# Side-chain recognition between a nanobody and a fungal MYB domain protein

The starting design was a single-domain antibody (nanobody) with no reliably predicted position on its target, a MYB DNA-binding domain-containing protein from Onygenales. All structures and binding outcomes described here were predicted in silico from a modelled interface, not measured.

Target sequence: MPDPAPRPRGPKLKFTPEEDSLLVELKENKNLTWKQIADFFPGRTSGTLQVRYCTKLKAKATVWTDEAVQRLRNAIQDYENDRWRVIATKVGSGFSPAACREKAAEL

Starting nanobody: QLQLVESGGGLVQAGGSMRLSCAASGFTNIYYMGWHRQAPGKQRELVAKIYYGVIKYDDSVKGRFTISRDNTKNTVYLQMNSLKVEDTAVYYCAAIAVSGIRMSAYWGQGTQVTVSS

Backbone model:
Amino acid sequence: MPDPAPRPRGPKLKFTPEEDSLLVELKENKNLTWKQIADFFPGRTSGTLQVRYCTKLKAKATVWTDEAVQRLRNAIQDYENDRWRVIATKVGSGFSPAACREKAAEL
Amino acid sequence: QLQLVESGGGLVQAGGSMRLSCAASGFTNIYYMGWHRQAPGKQRELVAKIYYGVIKYDDSVKGRFTISRDNTKNTVYLQMNSLKVEDTAVYYCAAIAVSGIRMSAYWGQGTQVTVSS
């Protein structure tokens, strides 16, 4: 089983998607302090991590206008209308949407 | 399921030694393994870590503690020598595993280490 590639040094230049994922995980799901979080990021300071999270990764407050809510409703409906056709396509030829739905119910 | 299980804690006299073990099961791609500790009334803090073969220790334990890893068992150890009363804490194993771009962090349940004077 191959080990992951070594983390390149040069933390001041660019955060990787993996680092962003870990940062969000530790802050949002484990509720660690910035000092504690830094322990998991060789070469990054707690200040750098706080800035990255607060400016790039923290979810912004969502504004749900009536128009945006309607778009969400329409998107949900479109997805549900097409859900099993998409699943069947991913399973492959010979598997209908109905067959996939039926089999899925027993999983 | 992904699980970290610590063992080896207990009571020891100052100046003594103790070895902690942390067995990781269910993961195939572990990026980071380390030991952290939480003394009464304090926040959890790093003791020692291994990340891609690089080992780092908190200054308070350098020269006394040794972290090592058995890749064949997915197990990390903490050998603690010359123990001091200040080392009394719950010791937690931590691991970070990678699946694609997603990284997930895991803590064990902790094992109590008590150093008596």
């Amino acid at each position: 089983m191959p080990d992951p590639a070594p983390r390149p040094r040069g933390p001041k230049l660019k955060f990787t998607p993996e680092e962003d994922s870990l940062l969000v995980e530790l802050k949002e799901n484990k509720n660690l302090t910035w000092k504690q979080i830094a322990d998991f990021f060789p070469g990054r300071t707690s200040g750098t991590l706080q800035v990255r999270y607060c400016t790039k990764l923290k979810a912004k407050a969502t504004v749900w206008t009536d128009e945006a809510v309607q778009r969400l409703r329409n998107a949900i409906q479109d997805y549900e209308n097409d859900r099993w056709r998409v699943i069947a396509t991913k399973v492959g030829s010979g598997f209908s949407p109905a067959a996939c739905r039926e089999k899925a119910a027993e999983l | 399921q992904l699980q970290l299980v610590e063992s080896g804690g207990g009571l020891v006299q100052a100046g003594g030694s103790m070895r902690l073990s942390c067995a990781a099961s269910g993961f195939t791609n572990i990026y980071y393994m380390g030991w952290h500790r939480q003394a009464p009334g304090k926040q959890r803090e790093l003791v020692a870590k291994i990340y891609y073969g690089v080992i780092k220790y908190d200054d308070s334990v350098k020269g006394r503690f040794t972290i090592s890893r058995d890749n064949t068992k997915n197990t990390v150890y903490l050998q603690m020598n010359s123990l001091k009363v200040e080392d009394t804490a719950v010791y937690y194993c931590a691991a970070i595993a990678v699946s694609g771009i997603r990284m997930s962090a895991y803590w064990g349940q902790g094992t109590q280490v008590t150093v008596s004077s």

Residues are numbered sequentially along each chain, not by an antibody scheme, and CDR1 to CDR3 are the nanobody's variable loops. Each trial made substitutions in the best nanobody so far, called the reference, and was compared with it.

## Trial 1: M103A

With M103A in CDR3, the design ranked about the same. Neither version settled into a dependable pose, so no contacts could be compared, and the starting design remained the reference.

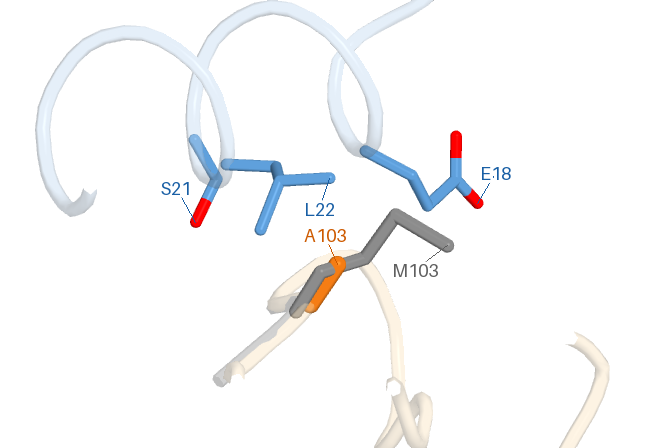
M103A near target E18, S21 and L22, with the old side chain gray, the new one orange and target residues blue. Throughout, dashed lines are the polar contacts of just the one model drawn; only those that persist from model to model count as bonds in the text.

## Trial 2: S104Y

The CDR3 substitution S104Y ranked better and was carried forward. The nanobody now took a defined position, although the tyrosine only grazed target E25. So marginal a contact did not readily explain the gain.

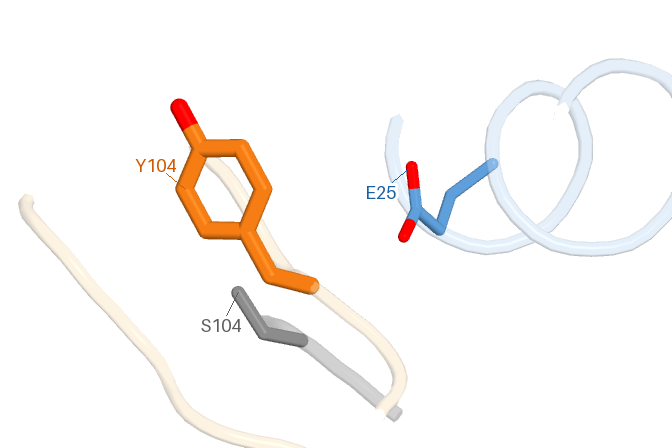
S104Y beside target E25.

## Trial 3: Y31D

Y31D, in CDR1, ranked far lower. The tyrosine had made no persistent target contact, yet the aspartate variant could not be placed reliably. Lost contacts did not account for this, though the added negative charge may have been unfavorable.

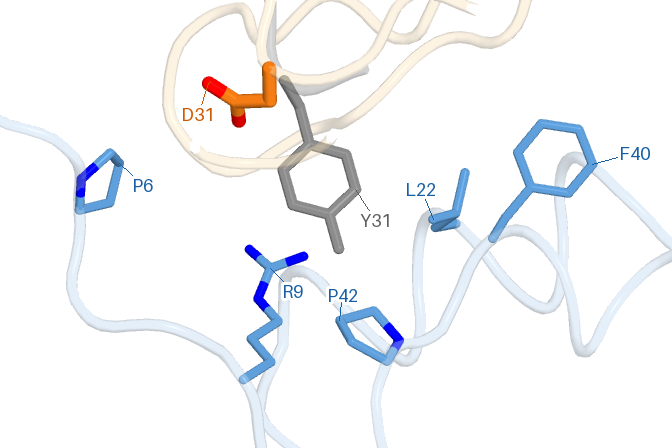
Y31D laid onto the earlier pose, with target P6, R9, L22, F40 and P42.

## Trial 4: Y32K

The neighboring substitution Y32K underperformed badly in silico. Binder Y32 had rested against target F40, and with lysine the pose became uncertain. A flexible, charged chain was probably a poor replacement for a ring against this nonpolar side chain.

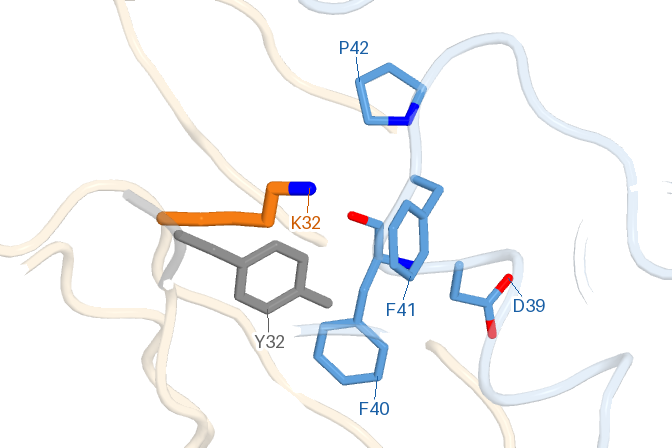
Y32K laid onto the earlier pose, with target D39, F40, F41 and P42.

## Trial 5: Y32P and I96T

Combining Y32P with I96T in CDR3 gave a design that ranked far worse. Both original residues had touched target F40, and I96 also met target L22. The variant had no well-defined pose. Proline may have distorted CDR1, or threonine may have been too polar for the patch, but their effects could not be separated.

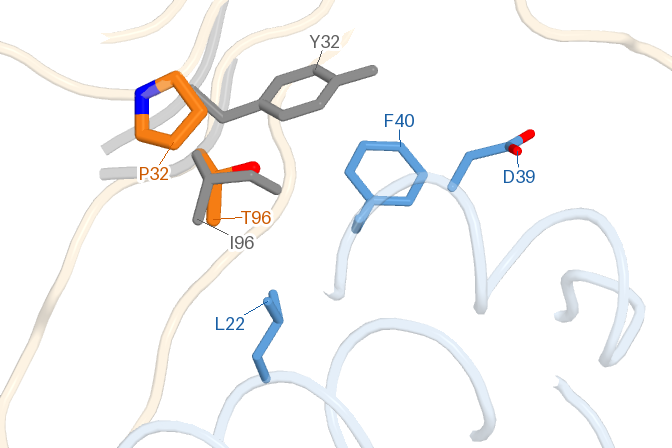
Y32P and I96T laid onto the earlier pose, with target L22, D39 and F40.

## Trial 6: M103T

M103T was predicted to weaken binding. In the reference, methionine lay against target E18 and L22 while its backbone hydrogen-bonded to target S21. Threonine left the placement unresolved, perhaps because a side chain that branches next to the backbone disturbed the local loop shape.

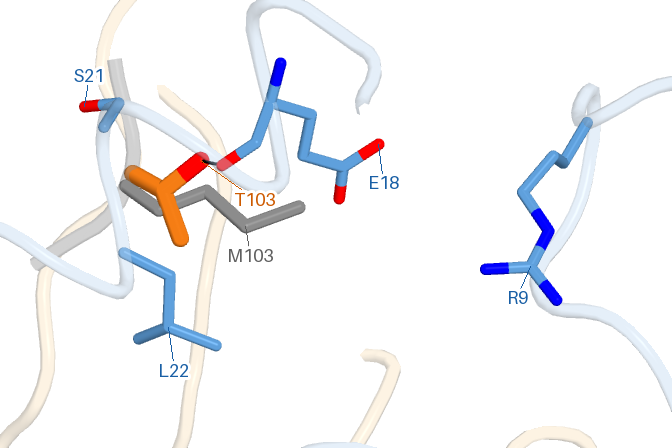
M103T with target R9, E18, S21 and L22.

## Trial 7: Y32F and I101K

Together, Y32F and the CDR3 substitution I101K ranked far lower. Binder Y32 had contacted target F40 and binder I101 target P17, but no reliable pose remained. Phenylalanine preserved the ring, which cast some suspicion on the lysine, although the missing tyrosine hydroxyl could also have mattered.

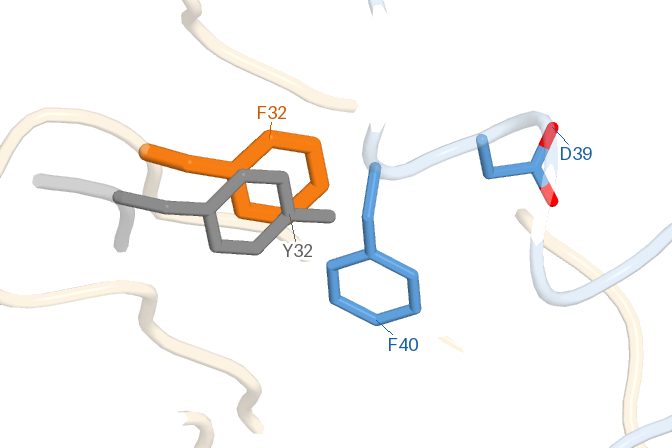
Y32F beside target D39 and F40.

## Trial 8: Y32D and I96A

The pair Y32D and I96A was predicted to weaken binding greatly. The original side chains had covered target L22 and F40, and without them the nanobody had no settled position. Adding charge while removing nonpolar bulk probably left this patch poorly matched, though neither substitution was tested alone.

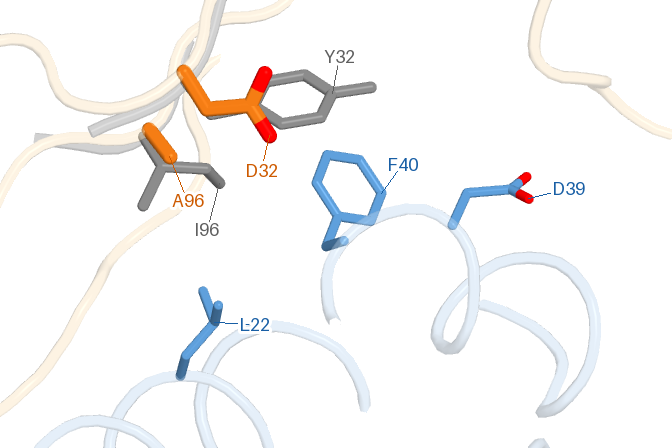
Y32D and I96A laid onto the earlier pose, with target L22, D39 and F40.

## Trial 9: A105L

A105L, in CDR3, outperformed the reference in silico by a wide margin and was retained alongside S104Y. Alanine had formed backbone hydrogen bonds to target E25 and K30 and leaned against K30. Leucine kept these interactions and also reached target L26 and F40. It probably filled hydrophobic space that a methyl group had left open, from a backbone already held in place.

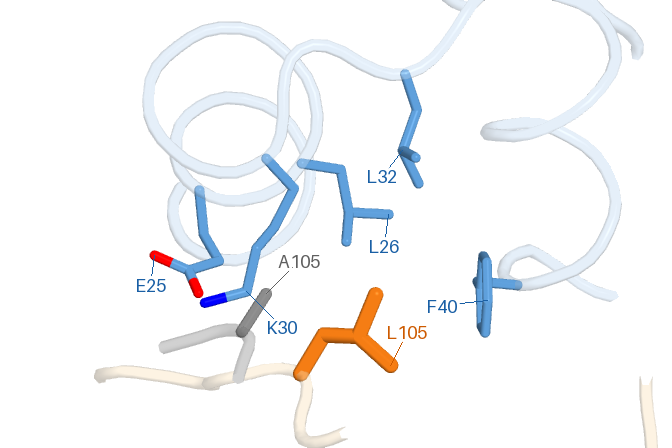
A105L among target E25, L26, K30, L32 and F40.

## Trial 10: Y51Q

The CDR2 variant Y51Q ranked higher and became the reference. Glutamine preserved the tyrosine's contact with target P42 and added a hydrogen bond to the backbone of target F40, a plausible source of the gain. The pose also shifted, bringing binder Y104 against target E25 and taking binder W107 off F40.

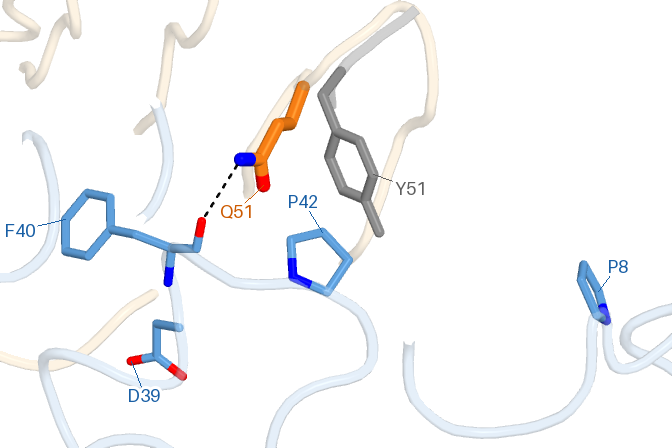
Y51Q with target P8, D39, F40 and P42.

## Trial 11: M103A

Made in the current reference, M103A left the ranking essentially unchanged and was not kept. Alanine retained the backbone hydrogen bond to target S21 and the contact with target L22. Packing on target E18 disappeared, as did that of binder Y104 on target E25. The long methionine thus appeared dispensable, suggesting that threonine's earlier penalty came from its branching or polarity rather than its shortness.

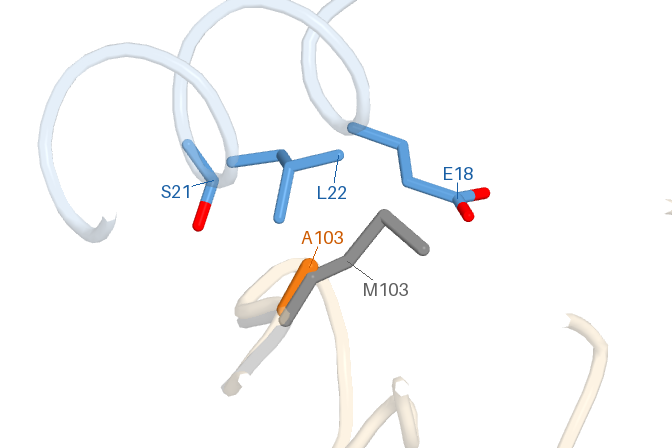
M103A beside target E18, S21 and L22.

## Trial 12: Y32A and R102Q

Y32A combined with R102Q in CDR3 ranked far worse. Alanine lost the contact with target F40, and binder Q51 lost its hold on target F40 and P42. Glutamine 102 hydrogen-bonded to target S21, which arginine had only brushed, and binder L46 gained a backbone hydrogen bond to target D39. These gains evidently did not compensate. Loss of the ring was a plausible cause, given Y32K, but was not isolated here.

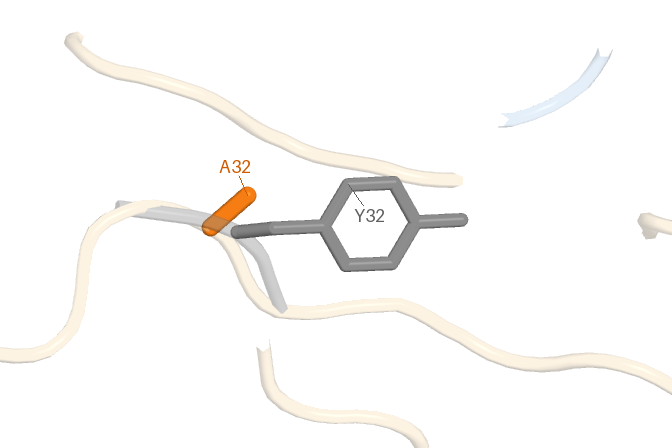
Y32A with the old binder laid onto the new pose and no target residue close enough to draw.

## Trial 13: Q51W

Q51W underperformed in silico. Tryptophan touched target P8 and P42 but gave up the hydrogen bond to the target F40 backbone. In the shifted pose, binder Y52 met target P6 and binder W107 returned to F40. The extra packing apparently counted for less than the arrangement that glutamine supported.

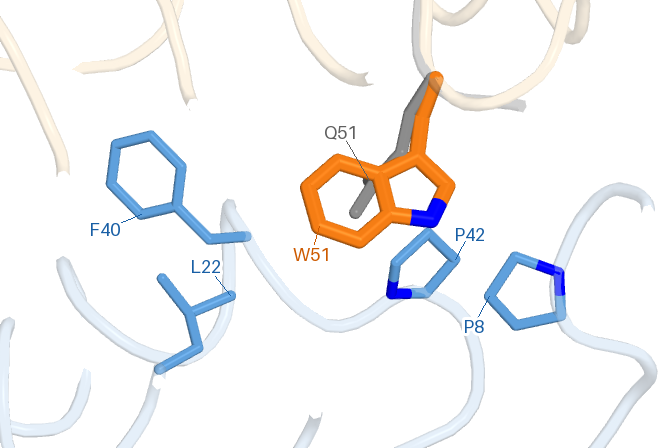
Q51W with the old binder laid onto the new pose, near target P8, L22, F40 and P42.

## Trial 14: K49F

K49F, in CDR2, ranked lower. Lysine had donated a hydrogen bond to the backbone of target D39, whereas phenylalanine lay against target P42. The nanobody moved, and its Q51 lost contact with target F40 and P42. New interactions included a salt bridge from binder E45 to target K35, a backbone hydrogen bond from binder L46 to D39, and packing of binder W107 on F40. They seemingly did not offset the lost bonds to the target backbone.

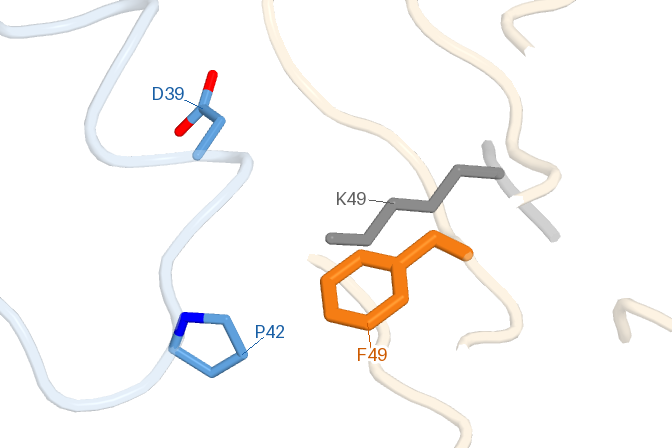
K49F beside target D39 and P42.

## Trial 15: I101H

I101H ranked about level with the reference and was not adopted. Isoleucine and histidine each only skimmed target S21, consistent with a side chain that contributed little in this pose.

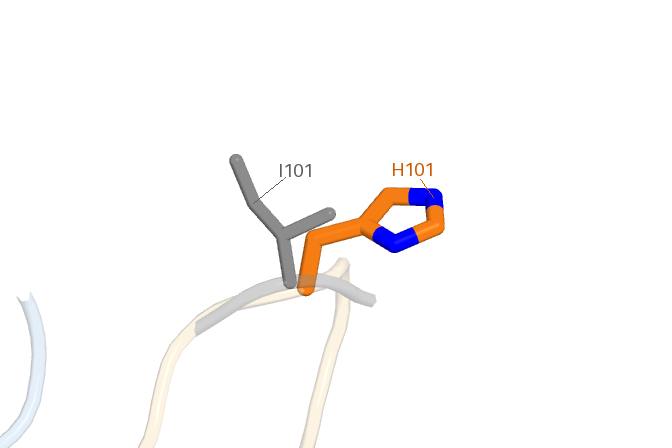
I101H, with no target residue near enough to be shown.

## Trial 16: Y31T and Y104T

Y31T and Y104T together were predicted to strengthen binding, and both were carried forward. Position 31 still lacked a steady target contact, and threonine 104 rested on target E25 as tyrosine had. The difference appeared at binder I101, which gained packing against target P17 and E18 and a backbone hydrogen bond to target S21. CDR3 may have seated more closely, but neither substitution could be credited alone.

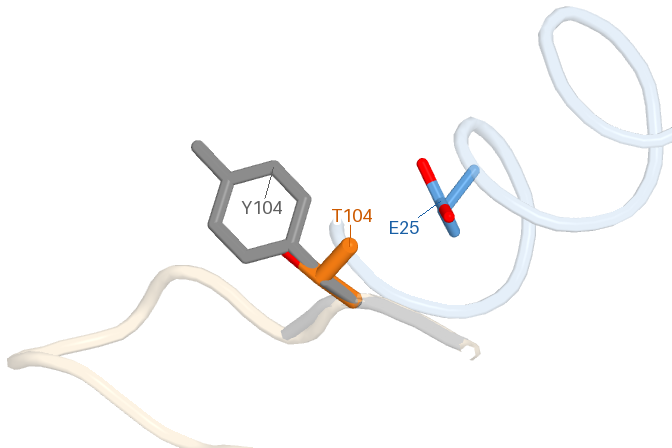
Y104T beside target E25.

## Trial 17: Q51F

The Q51F variant ranked worse, so glutamine stayed. Phenylalanine maintained contact with target P42 but could not hydrogen-bond to the target F40 backbone. Tyrosine, tryptophan and phenylalanine had now each ranked below glutamine, supporting the inference that this bond mattered.

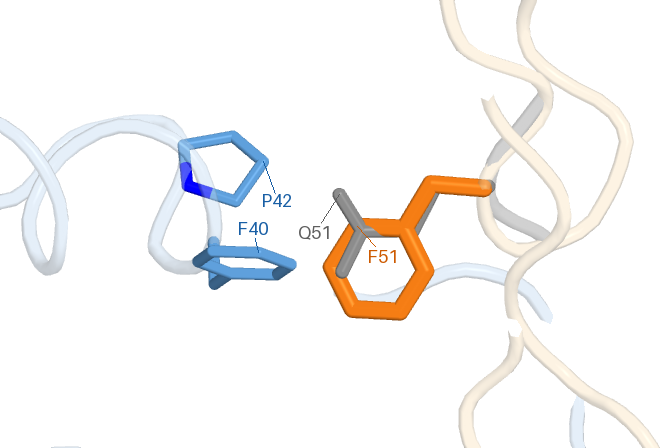
Q51F with the old binder laid onto the new pose, near target F40 and P42.

## The design with Y31T, Y51Q, S104T and A105L

The best design overall came from trial 16. It ranked far better than the start and had a confidently predicted interface.

Final nanobody: QLQLVESGGGLVQAGGSMRLSCAASGFTNITYMGWHRQAPGKQRELVAKIQYGVIKYDDSVKGRFTISRDNTKNTVYLQMNSLKVEDTAVYYCAAIAVSGIRMTLYWGQGTQVTVSS

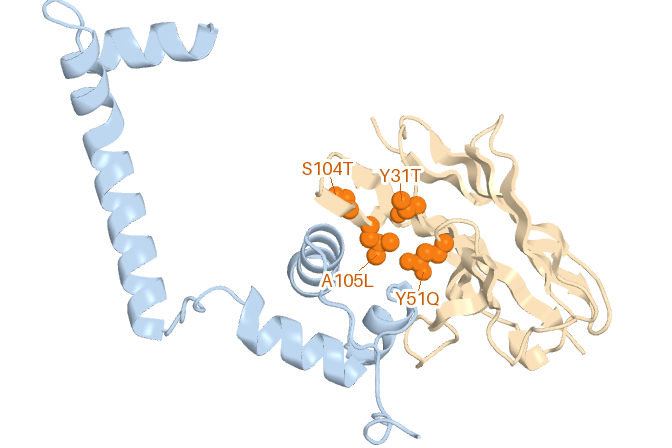
The whole final complex, with the target pale blue, the binder pale orange and side chains that differ from the start as orange spheres.

## What the target asks of a binder

The predictions favored nonpolar coverage of the target's helical residues L22, L26 and F40. Binder Y32, I96 and L105 supplied it, joined at F40 by framework H36. Leucine was strongly preferred to alanine at 105, and every variant that replaced Y32 ranked far lower, although only Y32K tested that position alone.

Around this patch, the predictions favored hydrogen-bond donors, binder K49 and Q51, facing the backbone of target D39 and F40. Aromatic residues at either position ranked lower even when they added packing. CDR3 used its own backbone at 101, 103 and 105 to engage target S21, E25 and K30. Some of its side chains had latitude: 101 tolerated histidine, 103 tolerated alanine, and 104 accommodated tyrosine or threonine.

The predictions argued against threonine at 103, aspartate at 31 and lysine at 32, and against stripping nonpolar bulk from positions 32 and 96 together.